A binder at this site has to cover greasy side chains that lie among acidic and basic ones, burying the former without stranding a charge or crowding like charges together. The target is a DUF59 domain-containing protein from an Armatimonadota bacterium, and the binder is a 63-residue minibinder. All structures and effects on binding described here are computed, not measured.

Target sequence: MRQPWHRAADQPAADTPPASAPVVVAPPDEDAIREALRECYDPEIPINIIDLGLVYHIEVSPEGQVRLEMTLTAVGCPEADRLVAEVQERVEQVPGVTACTVALVWNPPWNPEMMSDEGRVMLRILGFG

Starting binder sequence: GNFSYMSKEEKEYALKELYKMSYRAKKRLARTKDPRRKERIKAQLEQIDDLIKELEKELEALQ

The two are predicted to dock like this:
């Protein structure tokens, strides 16, 4: 996008952006990140990772860098790397996100008490008890 | 119905999630080559479809 609205006499320096490229950013809303994550599903329990309570922490920097801590319902899941990659990709598509780092953490261990009320509804319907 | 303990809002939420589950299961089925895994995914889709049909019926009956 071309920058200046005002005319510089004889010097079209329109191709030089300011050093602090202000076109970038409001930092992303954590709620928008959580909504994107509702499209990510655990491979063993087919409930989204937000309703399962697998996302332990979301940090968002003013520059739009996101650090996300999450766990899995089971250790050694062969789908773990694919889920982490999907999480990273979806978060990076949220407006204002410039990068996402996903850390798998194992403490505290996940347990069913971490599920949202909505996740419990789904768990009951699916017959997992 | 089978879900009479659920509020209308809970039924609507569950139906939206089941539609997403169906879509994702169909995508998994298309990329899965192992015959045993394919059969498990097909069984999951049948279960999901049955749940969808029952919830749609119950929501329609509330109209």
């Amino acid at each position: 996008m071309r920058q200046p609205w005002h005319r510089a006499a004889d010097q079209p320096a329109a191709d030089t952006p300011p050093a602090s490229a202000p076109v970038v950013v409001a930092p992303p809303d954590e709620d928008a990140i959580r909504e994107a994550l509702r499209e990510c599903y655990d491979p063993e329990i087919p409930i989204n990772i937000i309703d399962l309570g697998l996302v332990y922490h979301i940090e968002v920097s003013p520059e739009g860098q996101v650090r996300l801590e999450m766990t899995l319902t089971a250790v050694g899941c062969p789908e773990a790397d694919r889920l982490v990659a999907e999480v990273q990709e979806r978060v990076e598509q949220v407006p204002g996100v410039t990068a996402c780092t996903v850390a798998l953490v194992w403490n505290p261990p996940w347990n069913p008490e971490m599920m949202s009320d909505e996740g419990r509804v789904m768990l009951r319907i699916l017959g997992f008890g | 119905g089978n879900f009479s303990y659920m509020s209308k809002e809970e039924k609507e939420y569950a139906l939206k999630e089941l539609y997403k589950m169906s879509y994702r299961a169909k995508k998994r089925l298309a990329r899965t080559k192992d015959p045993r895994r394919k059969e498990r995914i097909k069984a999951q889709l049948e279960q999901i479809d049955d749940l969808i049909k029952e919830l749609e019926k119950e929501l329609e009956a509330l109209q």

The target offers a largely hydrophobic helical stretch (Val121, Met122, Ile125, Leu126), a loop carrying Tyr41, Pro46 and Asn48, and charged helical residues including Glu39, Asp51, Glu86 and Arg90. The starting binder meets these mainly with its N-terminal loop and first helix. Changes always refer to the binder, and each variant is built on and compared with the baseline, the best design so far, initially the starting sequence.

Phe3Trp/Leu18Ile/Arg24Ile lowers predicted affinity. In the baseline, loop residue Phe3 rests on target Ile125 and first-helix Leu18 on target Met122. Arg24, further along that helix, lies against the target's Tyr41 and pairs with its Glu86, though close to its Arg90. Isoleucine cannot form that salt bridge, which may contribute, but the variant has no reliable binding pose to inspect.

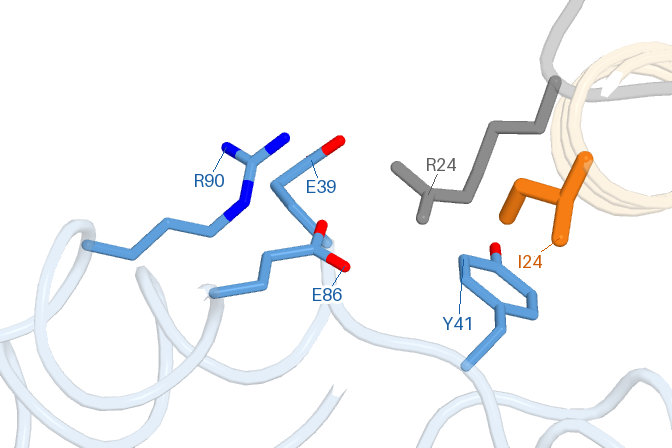
Arg24Ile near target Glu39, Tyr41, Glu86 and Arg90, with the old side chain gray, the new one orange and target residues blue. In every panel, a dashed line is a polar contact in that particular model; the text counts only contacts that most of the models share.

With Tyr5Val/Leu18Ala, predicted affinity falls. Binder Tyr5 lies against target Arg124, and both changes shrink a side chain that touches the target's helical stretch. Lost packing is a plausible cause, although the model cannot place this variant with confidence.

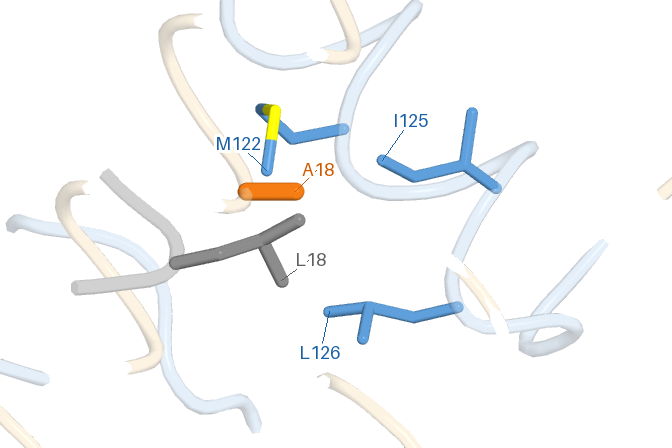
Leu18Ala beside target Met122, Ile125 and Leu126.

Glu10Lys/Ala14Lys/Lys20Leu brings a large fall in predicted affinity. On the first helix, Glu10 touches target Val121, Ala14 grazes target Met122 and Ile125, and Lys20 forms a salt bridge with target Glu39. The changes put a charge beside hydrophobic surface and remove one from an ion pair. Either could hurt, and no dependable complex emerges to distinguish them.

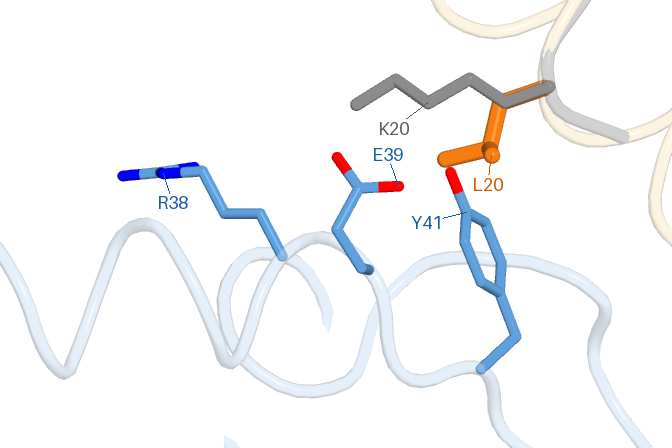
Lys20Leu, laid onto the earlier design's pose, near target Arg38, Glu39 and Tyr41.

Predicted affinity falls for Ala14Val/Lys20Arg. Arginine keeps the charge that binder Lys20 presents to target Glu39, but changes its shape, while valine adds a branched side chain facing target Met122 and Ile125 and is less suited to a helix than alanine. The pose is uncertain, so poor fit is only a guess.

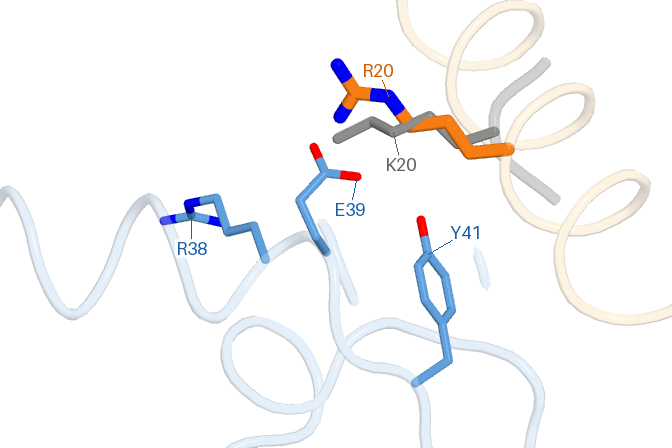
Lys20Arg near target Arg38, Glu39 and Tyr41.

Tyr5Gln/Glu17Arg/Leu18Phe sends predicted affinity sharply down. First-helix Glu17 hydrogen-bonds to the target's Tyr41 and Asn48 and lies on its Met122, despite the like charge of target Asp51 nearby. Arginine would relieve that repulsion but cannot accept hydrogen bonds as a carboxylate does. With no credible pose and simultaneous changes facing target Arg124 and Met122, the cause stays open.

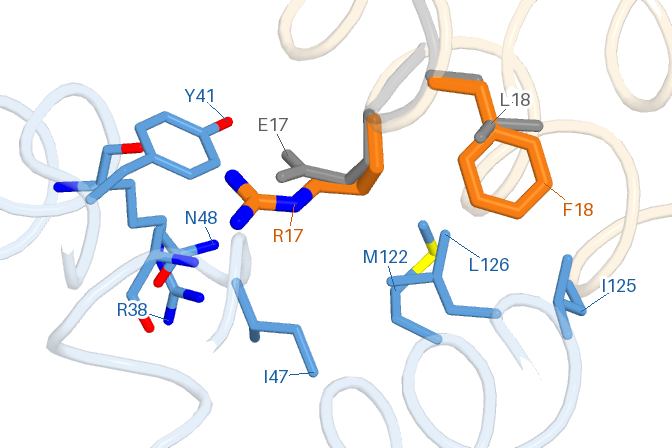
Glu17Arg and Leu18Phe, laid onto the earlier design's pose, with target residues including Tyr41, Asn48, Met122, Ile125 and Leu126.

With Leu18Phe/Met21Trp, predicted affinity rises greatly, and this variant becomes the baseline. Where binder Leu18 reaches only target Met122, Phe18 spreads across Met122, Ile125 and Leu126. Position 21, a helical turn away, trades methionine's contact with target Leu126 for tryptophan's packing against target Tyr41 and Pro46. Broad rings suit such aromatic and proline surfaces, so the pair probably buries more nonpolar area, though the credit cannot be divided. Phe18 also appears in the preceding variant, which suggests the trouble there lies with its companions.

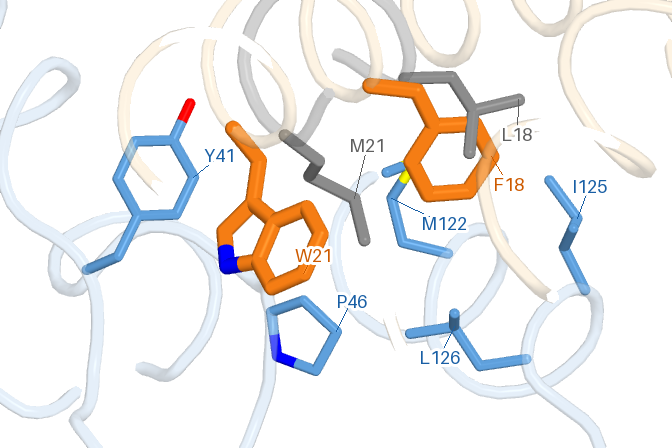
Leu18Phe and Met21Trp with target Tyr41, Pro46, Met122, Ile125 and Leu126.

Trp21His/Arg24Ile makes predicted affinity fall steeply. Histidine offers a smaller, more polar ring to target Tyr41 and Pro46. In the new baseline, binder Arg24 pairs with both Glu39 and Glu86 of the target and hydrogen-bonds to the Glu39 backbone, none of which an isoleucine side chain can do. Both losses may matter, but the variant finds no convincing placement.

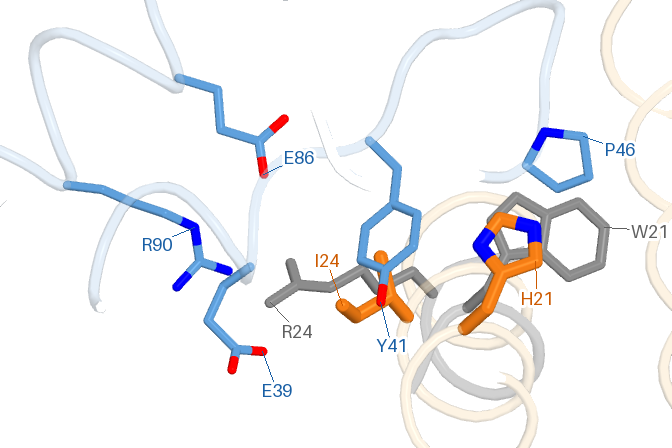
Arg24Ile and Trp21His near target Glu39, Tyr41, Pro46, Glu86 and Arg90.

For Glu17Leu/Arg24Lys, predicted affinity falls a long way. Lysine preserves the positive charge facing target Glu39 and Glu86, whereas leucine gives up the hydrogen bonds from position 17 to target Tyr41 and Asn48. The latter is the more drastic change and the likelier culprit, though the modelled complex is too uncertain to confirm it.

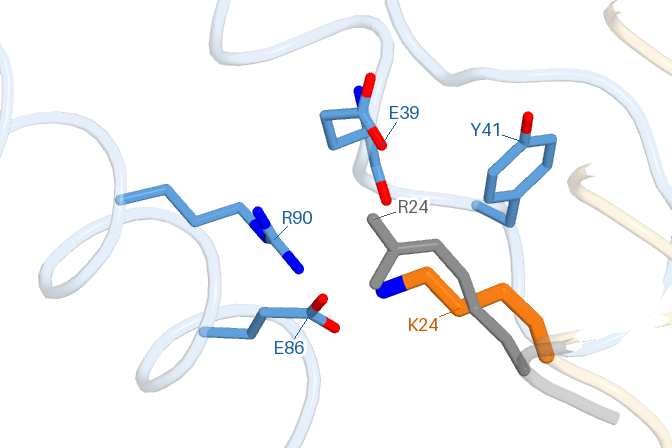
Arg24Lys, laid onto the earlier design's pose, near target Glu39, Tyr41, Glu86 and Arg90.

Tyr5Val/Tyr13Arg/Arg24Tyr causes a large drop in predicted affinity. In the baseline, first-helix Tyr13 hydrogen-bonds to target Arg38, Asn48 and Asp51 and rests against target Glu118. Arginine might seem a match for those acids, but it lacks the ring and could repel Arg38. The variant also shrinks position 5 and removes the charge at 24, and it yields no trustworthy pose.

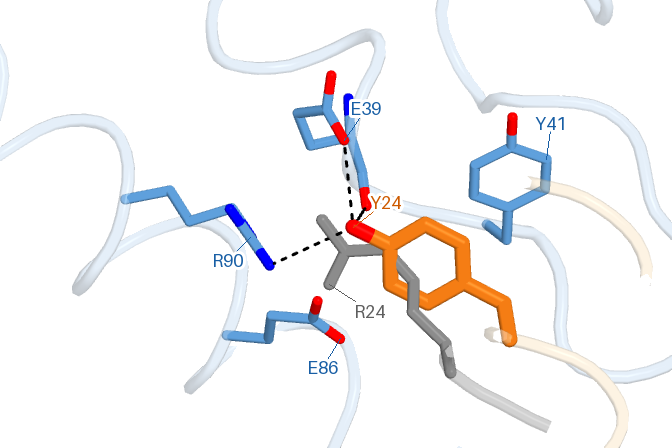
Arg24Tyr near target Glu39, Tyr41, Glu86 and Arg90.

Predicted affinity falls heavily with Met6Leu/Tyr13Lys/Arg37Lys. Binder Lys13 makes no lasting contact in place of the tyrosine's network. In the N-terminal loop, Leu6 keeps methionine's contact with target Ile125 but loses Val121, as does binder Glu10. On the second helix, Lys37 merely brushes target Pro78, where arginine pairs with target Glu79. Binder Leu51 gains contact with target Leu126, apparently too little to compensate.

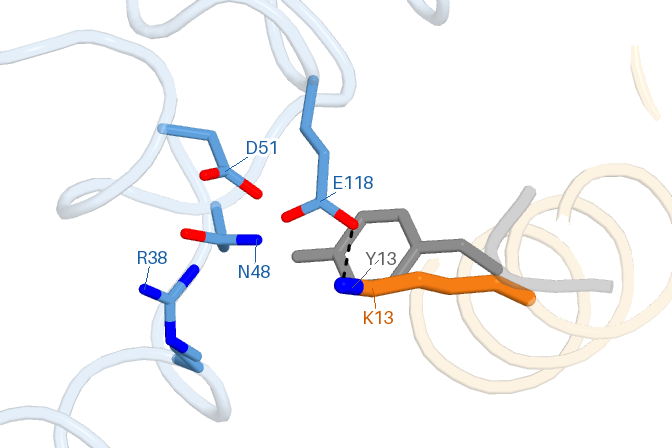
Tyr13Lys near target Arg38, Asn48, Asp51 and Glu118.

Tyr5Gln/Trp21Tyr/Arg40Thr lowers predicted affinity substantially. Binder Tyr21 still covers target Tyr41 and Pro46 and adds a hydrogen bond to the backbone of target Pro43. However, Gln5 lets go of target Arg124, second-helix Thr40 loses arginine's salt bridge to target Glu44, and binder Glu10 leaves target Val121. Binder Arg28 and Arg31 newly reach target Glu79, and binder Glu17 packs against target Tyr41. With such mixed shifts, the contacts do not single out a cause.

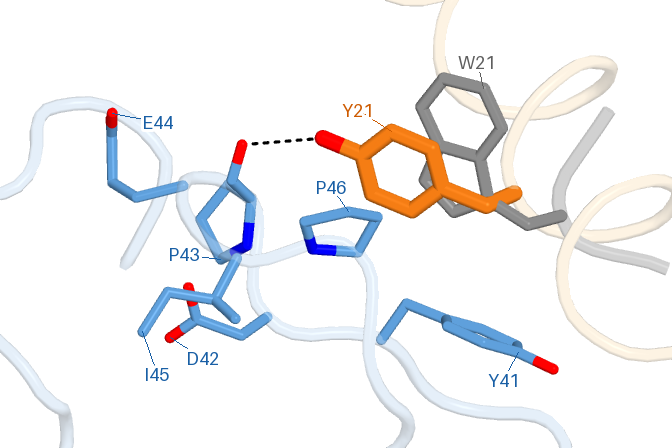
Trp21Tyr beside the target loop from Tyr41 to Pro46.

Ala14Leu/Leu51Phe produces a steep fall in predicted affinity. Binder Ala14 skims target Met122 and Ile125, and second-helix Leu51 also touches Ile125. Both changes add bulk around the same target residue, and no well-defined complex results. Every variant that enlarges position 14 fares worse, which hints at a tight space, although none changes it alone.

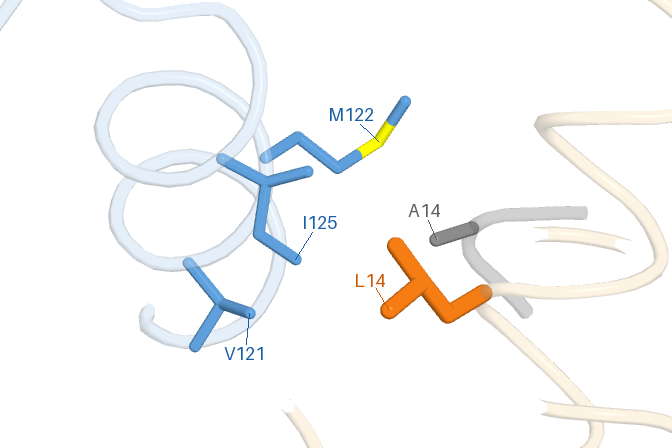
Ala14Leu facing target Val121, Met122 and Ile125.

With Glu17Met/Arg40Lys, predicted affinity falls markedly. Methionine could lie against target Met122 but is a poor substitute for a carboxylate in hydrogen bonds to target Tyr41 and Asn48. Lysine at binder position 40 keeps the charge facing target Glu44, with shorter reach. Suspicion again rests on position 17, without a reliable pose to test it.

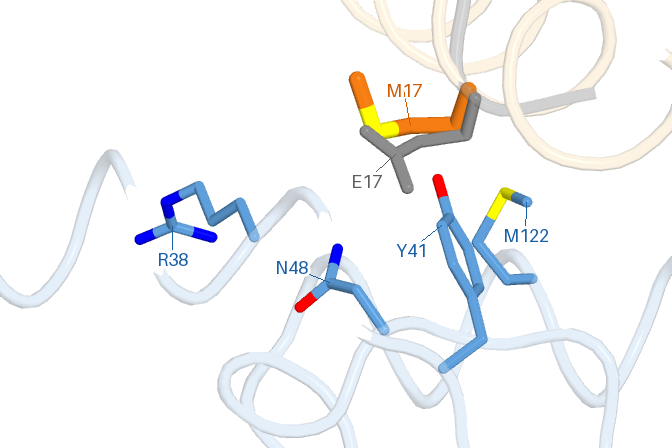
Glu17Met, laid onto the earlier design's pose, near target Arg38, Tyr41, Asn48 and Met122.

Met6Trp/Arg40Lys/Gln47Met sharply reduces predicted affinity. Tryptophan may be too bulky where binder Met6 meets target Val121 and Ile125. On the second helix, Lys40 could weaken the pairing with target Glu44, and Met47 cannot reproduce glutamine's hydrogen bond to the backbone of target Leu126. How this variant would dock is unresolved.

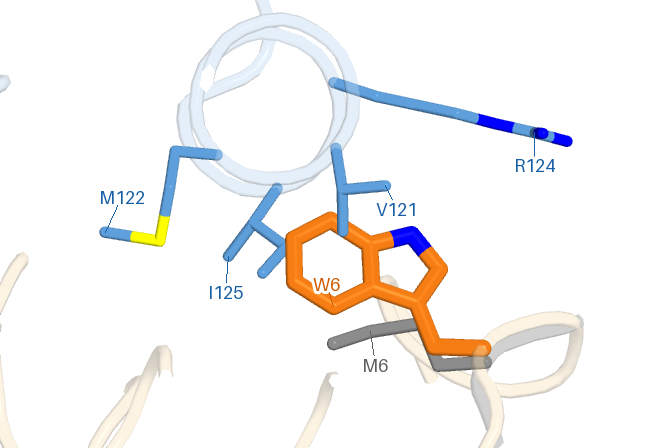
Met6Trp, laid onto the earlier design's pose, near target Val121, Met122, Arg124 and Ile125.

Predicted affinity falls far with Glu17Lys/Lys20Arg. In this baseline, binder Lys20 pairs with target Glu39, lies on target Tyr41 and hydrogen-bonds to the backbone of target Arg38, a fit that arginine may disturb. Lysine at 17 could complement target Asp51, yet no confident complex forms. Basic and hydrophobic replacements of Glu17 all appear in weaker variants, suggesting that its hydrogen bonds outweigh the nearby repulsion.

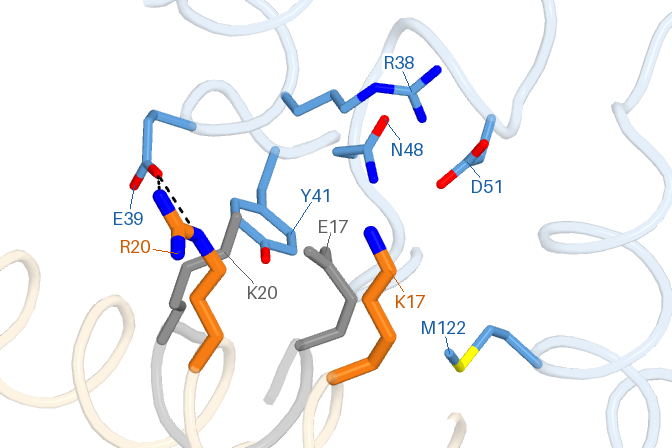
Glu17Lys and Lys20Arg near target Arg38, Glu39, Tyr41, Asn48, Asp51 and Met122.

For Tyr5Gln/Met6Phe/Arg24Glu, predicted affinity rises, and all three changes pass into the baseline. Binder Phe6 retains target Val121 and Ile125 and extends onto Arg124, which Gln5 now only grazes. Binder Glu24 turns repulsion from target Arg90 into a salt bridge, but now sits near the like charges of target Glu39 and Glu86. Elsewhere, binder Tyr13 gains target Met122 and binder Leu51 gains target Leu126, while binder Phe3 leaves target Ile125 and binder Lys27 comes close to the similarly charged Arg90. Better packing may drive the gain, but no change is isolated. Evidently position 24 need not be positive.

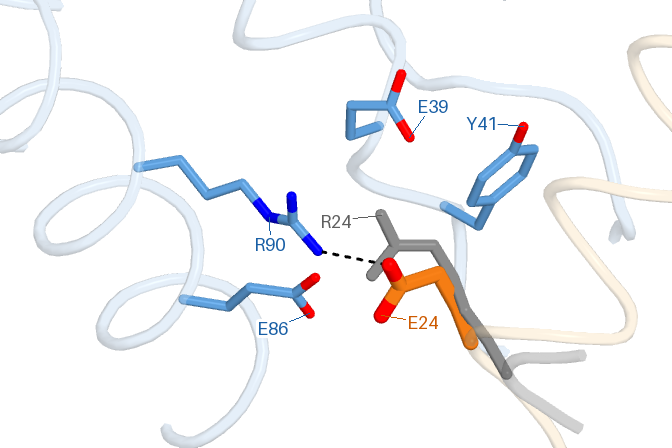
Arg24Glu among target Glu39, Tyr41, Glu86 and Arg90.

Lys20Gln/Arg28Gly/Arg36Tyr leaves predicted affinity about level, and the baseline stays. Binder Gln20 lies against target Glu39 and Tyr41 without lysine's salt bridge or backbone hydrogen bond. Gly28 gives up only a glancing contact with target Arg82, and position 36 has no steady contact either way. Binder Arg40 gains a salt bridge to target Glu79 and binder Glu24 touches target Tyr41, while binder Arg37 leaves target Pro78. These shifts may cancel, and the Lys20 ion pair looks dispensable here.

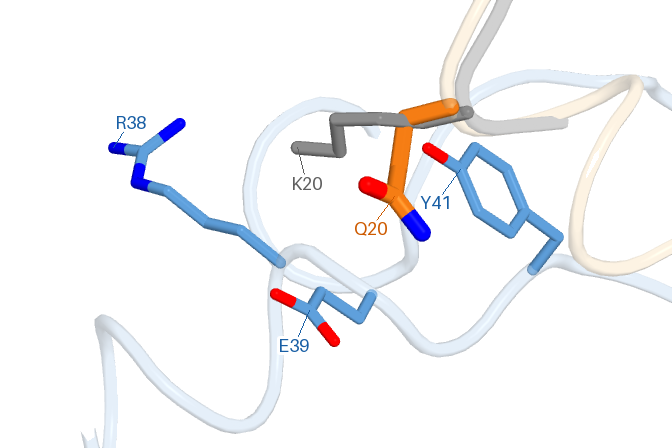
Lys20Gln near target Arg38, Glu39 and Tyr41.

Phe18Val/Trp21Gln brings predicted affinity sharply down. Valine is probably too short to span target Met122, Ile125 and Leu126, and glutamine has no ring to lay on target Tyr41 and Pro46. The model no longer settles on a pose, consistent with these aromatics jointly anchoring the first helix.

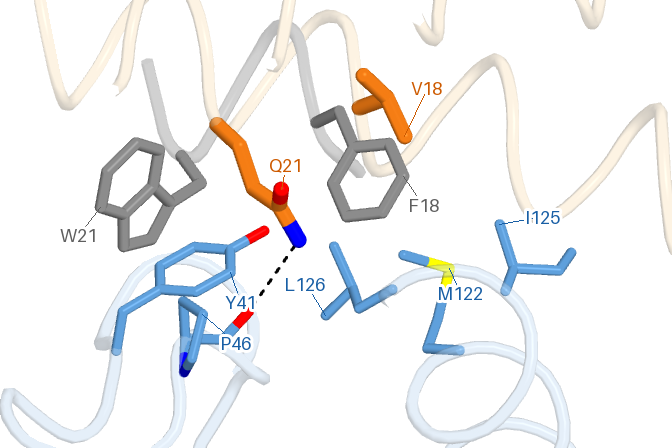
Trp21Gln and Phe18Val with target Tyr41, Pro46, Met122, Ile125 and Leu126.

The best design overall carries Tyr5Gln/Met6Phe/Leu18Phe/Met21Trp/Arg24Glu. Its predicted affinity is far above that of the start, and its interface is modelled with confidence.

Final binder sequence: GNFSQFSKEEKEYALKEFYKWSYEAKKRLARTKDPRRKERIKAQLEQIDDLIKELEKELEALQ

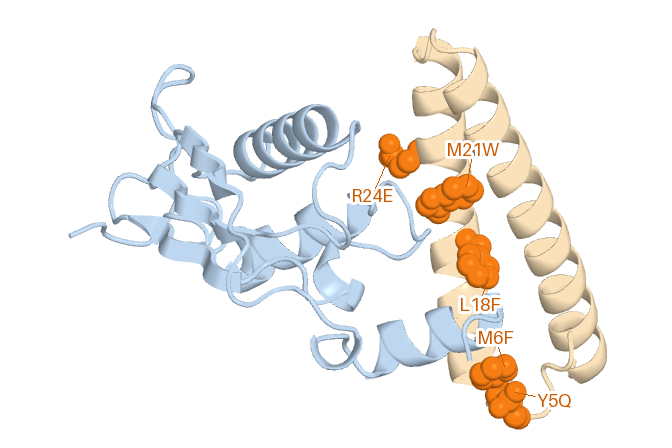
The whole final complex, with the target pale blue, the binder pale orange and side chains that differ from the start as orange spheres.

The predictions favor a binder that covers this target's nonpolar surfaces with aromatic rings: Phe18 on target Met122, Ile125 and Leu126, Trp21 on target Tyr41 and Pro46, and Phe6 on target Val121, Arg124 and Ile125. Among these they favor keeping Tyr13, whose hydroxyl reaches target Asp51, Glu17 for its hydrogen bonds to target Tyr41 and Asn48, and a small alanine at 14. The second helix adds support, with binder Ile48 on target Pro46, Leu51 on target Leu126 and Arg37 paired with target Glu79.

Charge looks more negotiable at binder position 20, where lysine or glutamine serves, and at 24, where arginine or glutamate can each find a partner. Since the changes come in groups, these preferences remain inferences. On that footing, the predictions argue against shrinking the rings at 18 and 21, enlarging 14, replacing Glu17 with a basic or hydrophobic residue, or trading Tyr13 for a positive charge merely because target acids are nearby.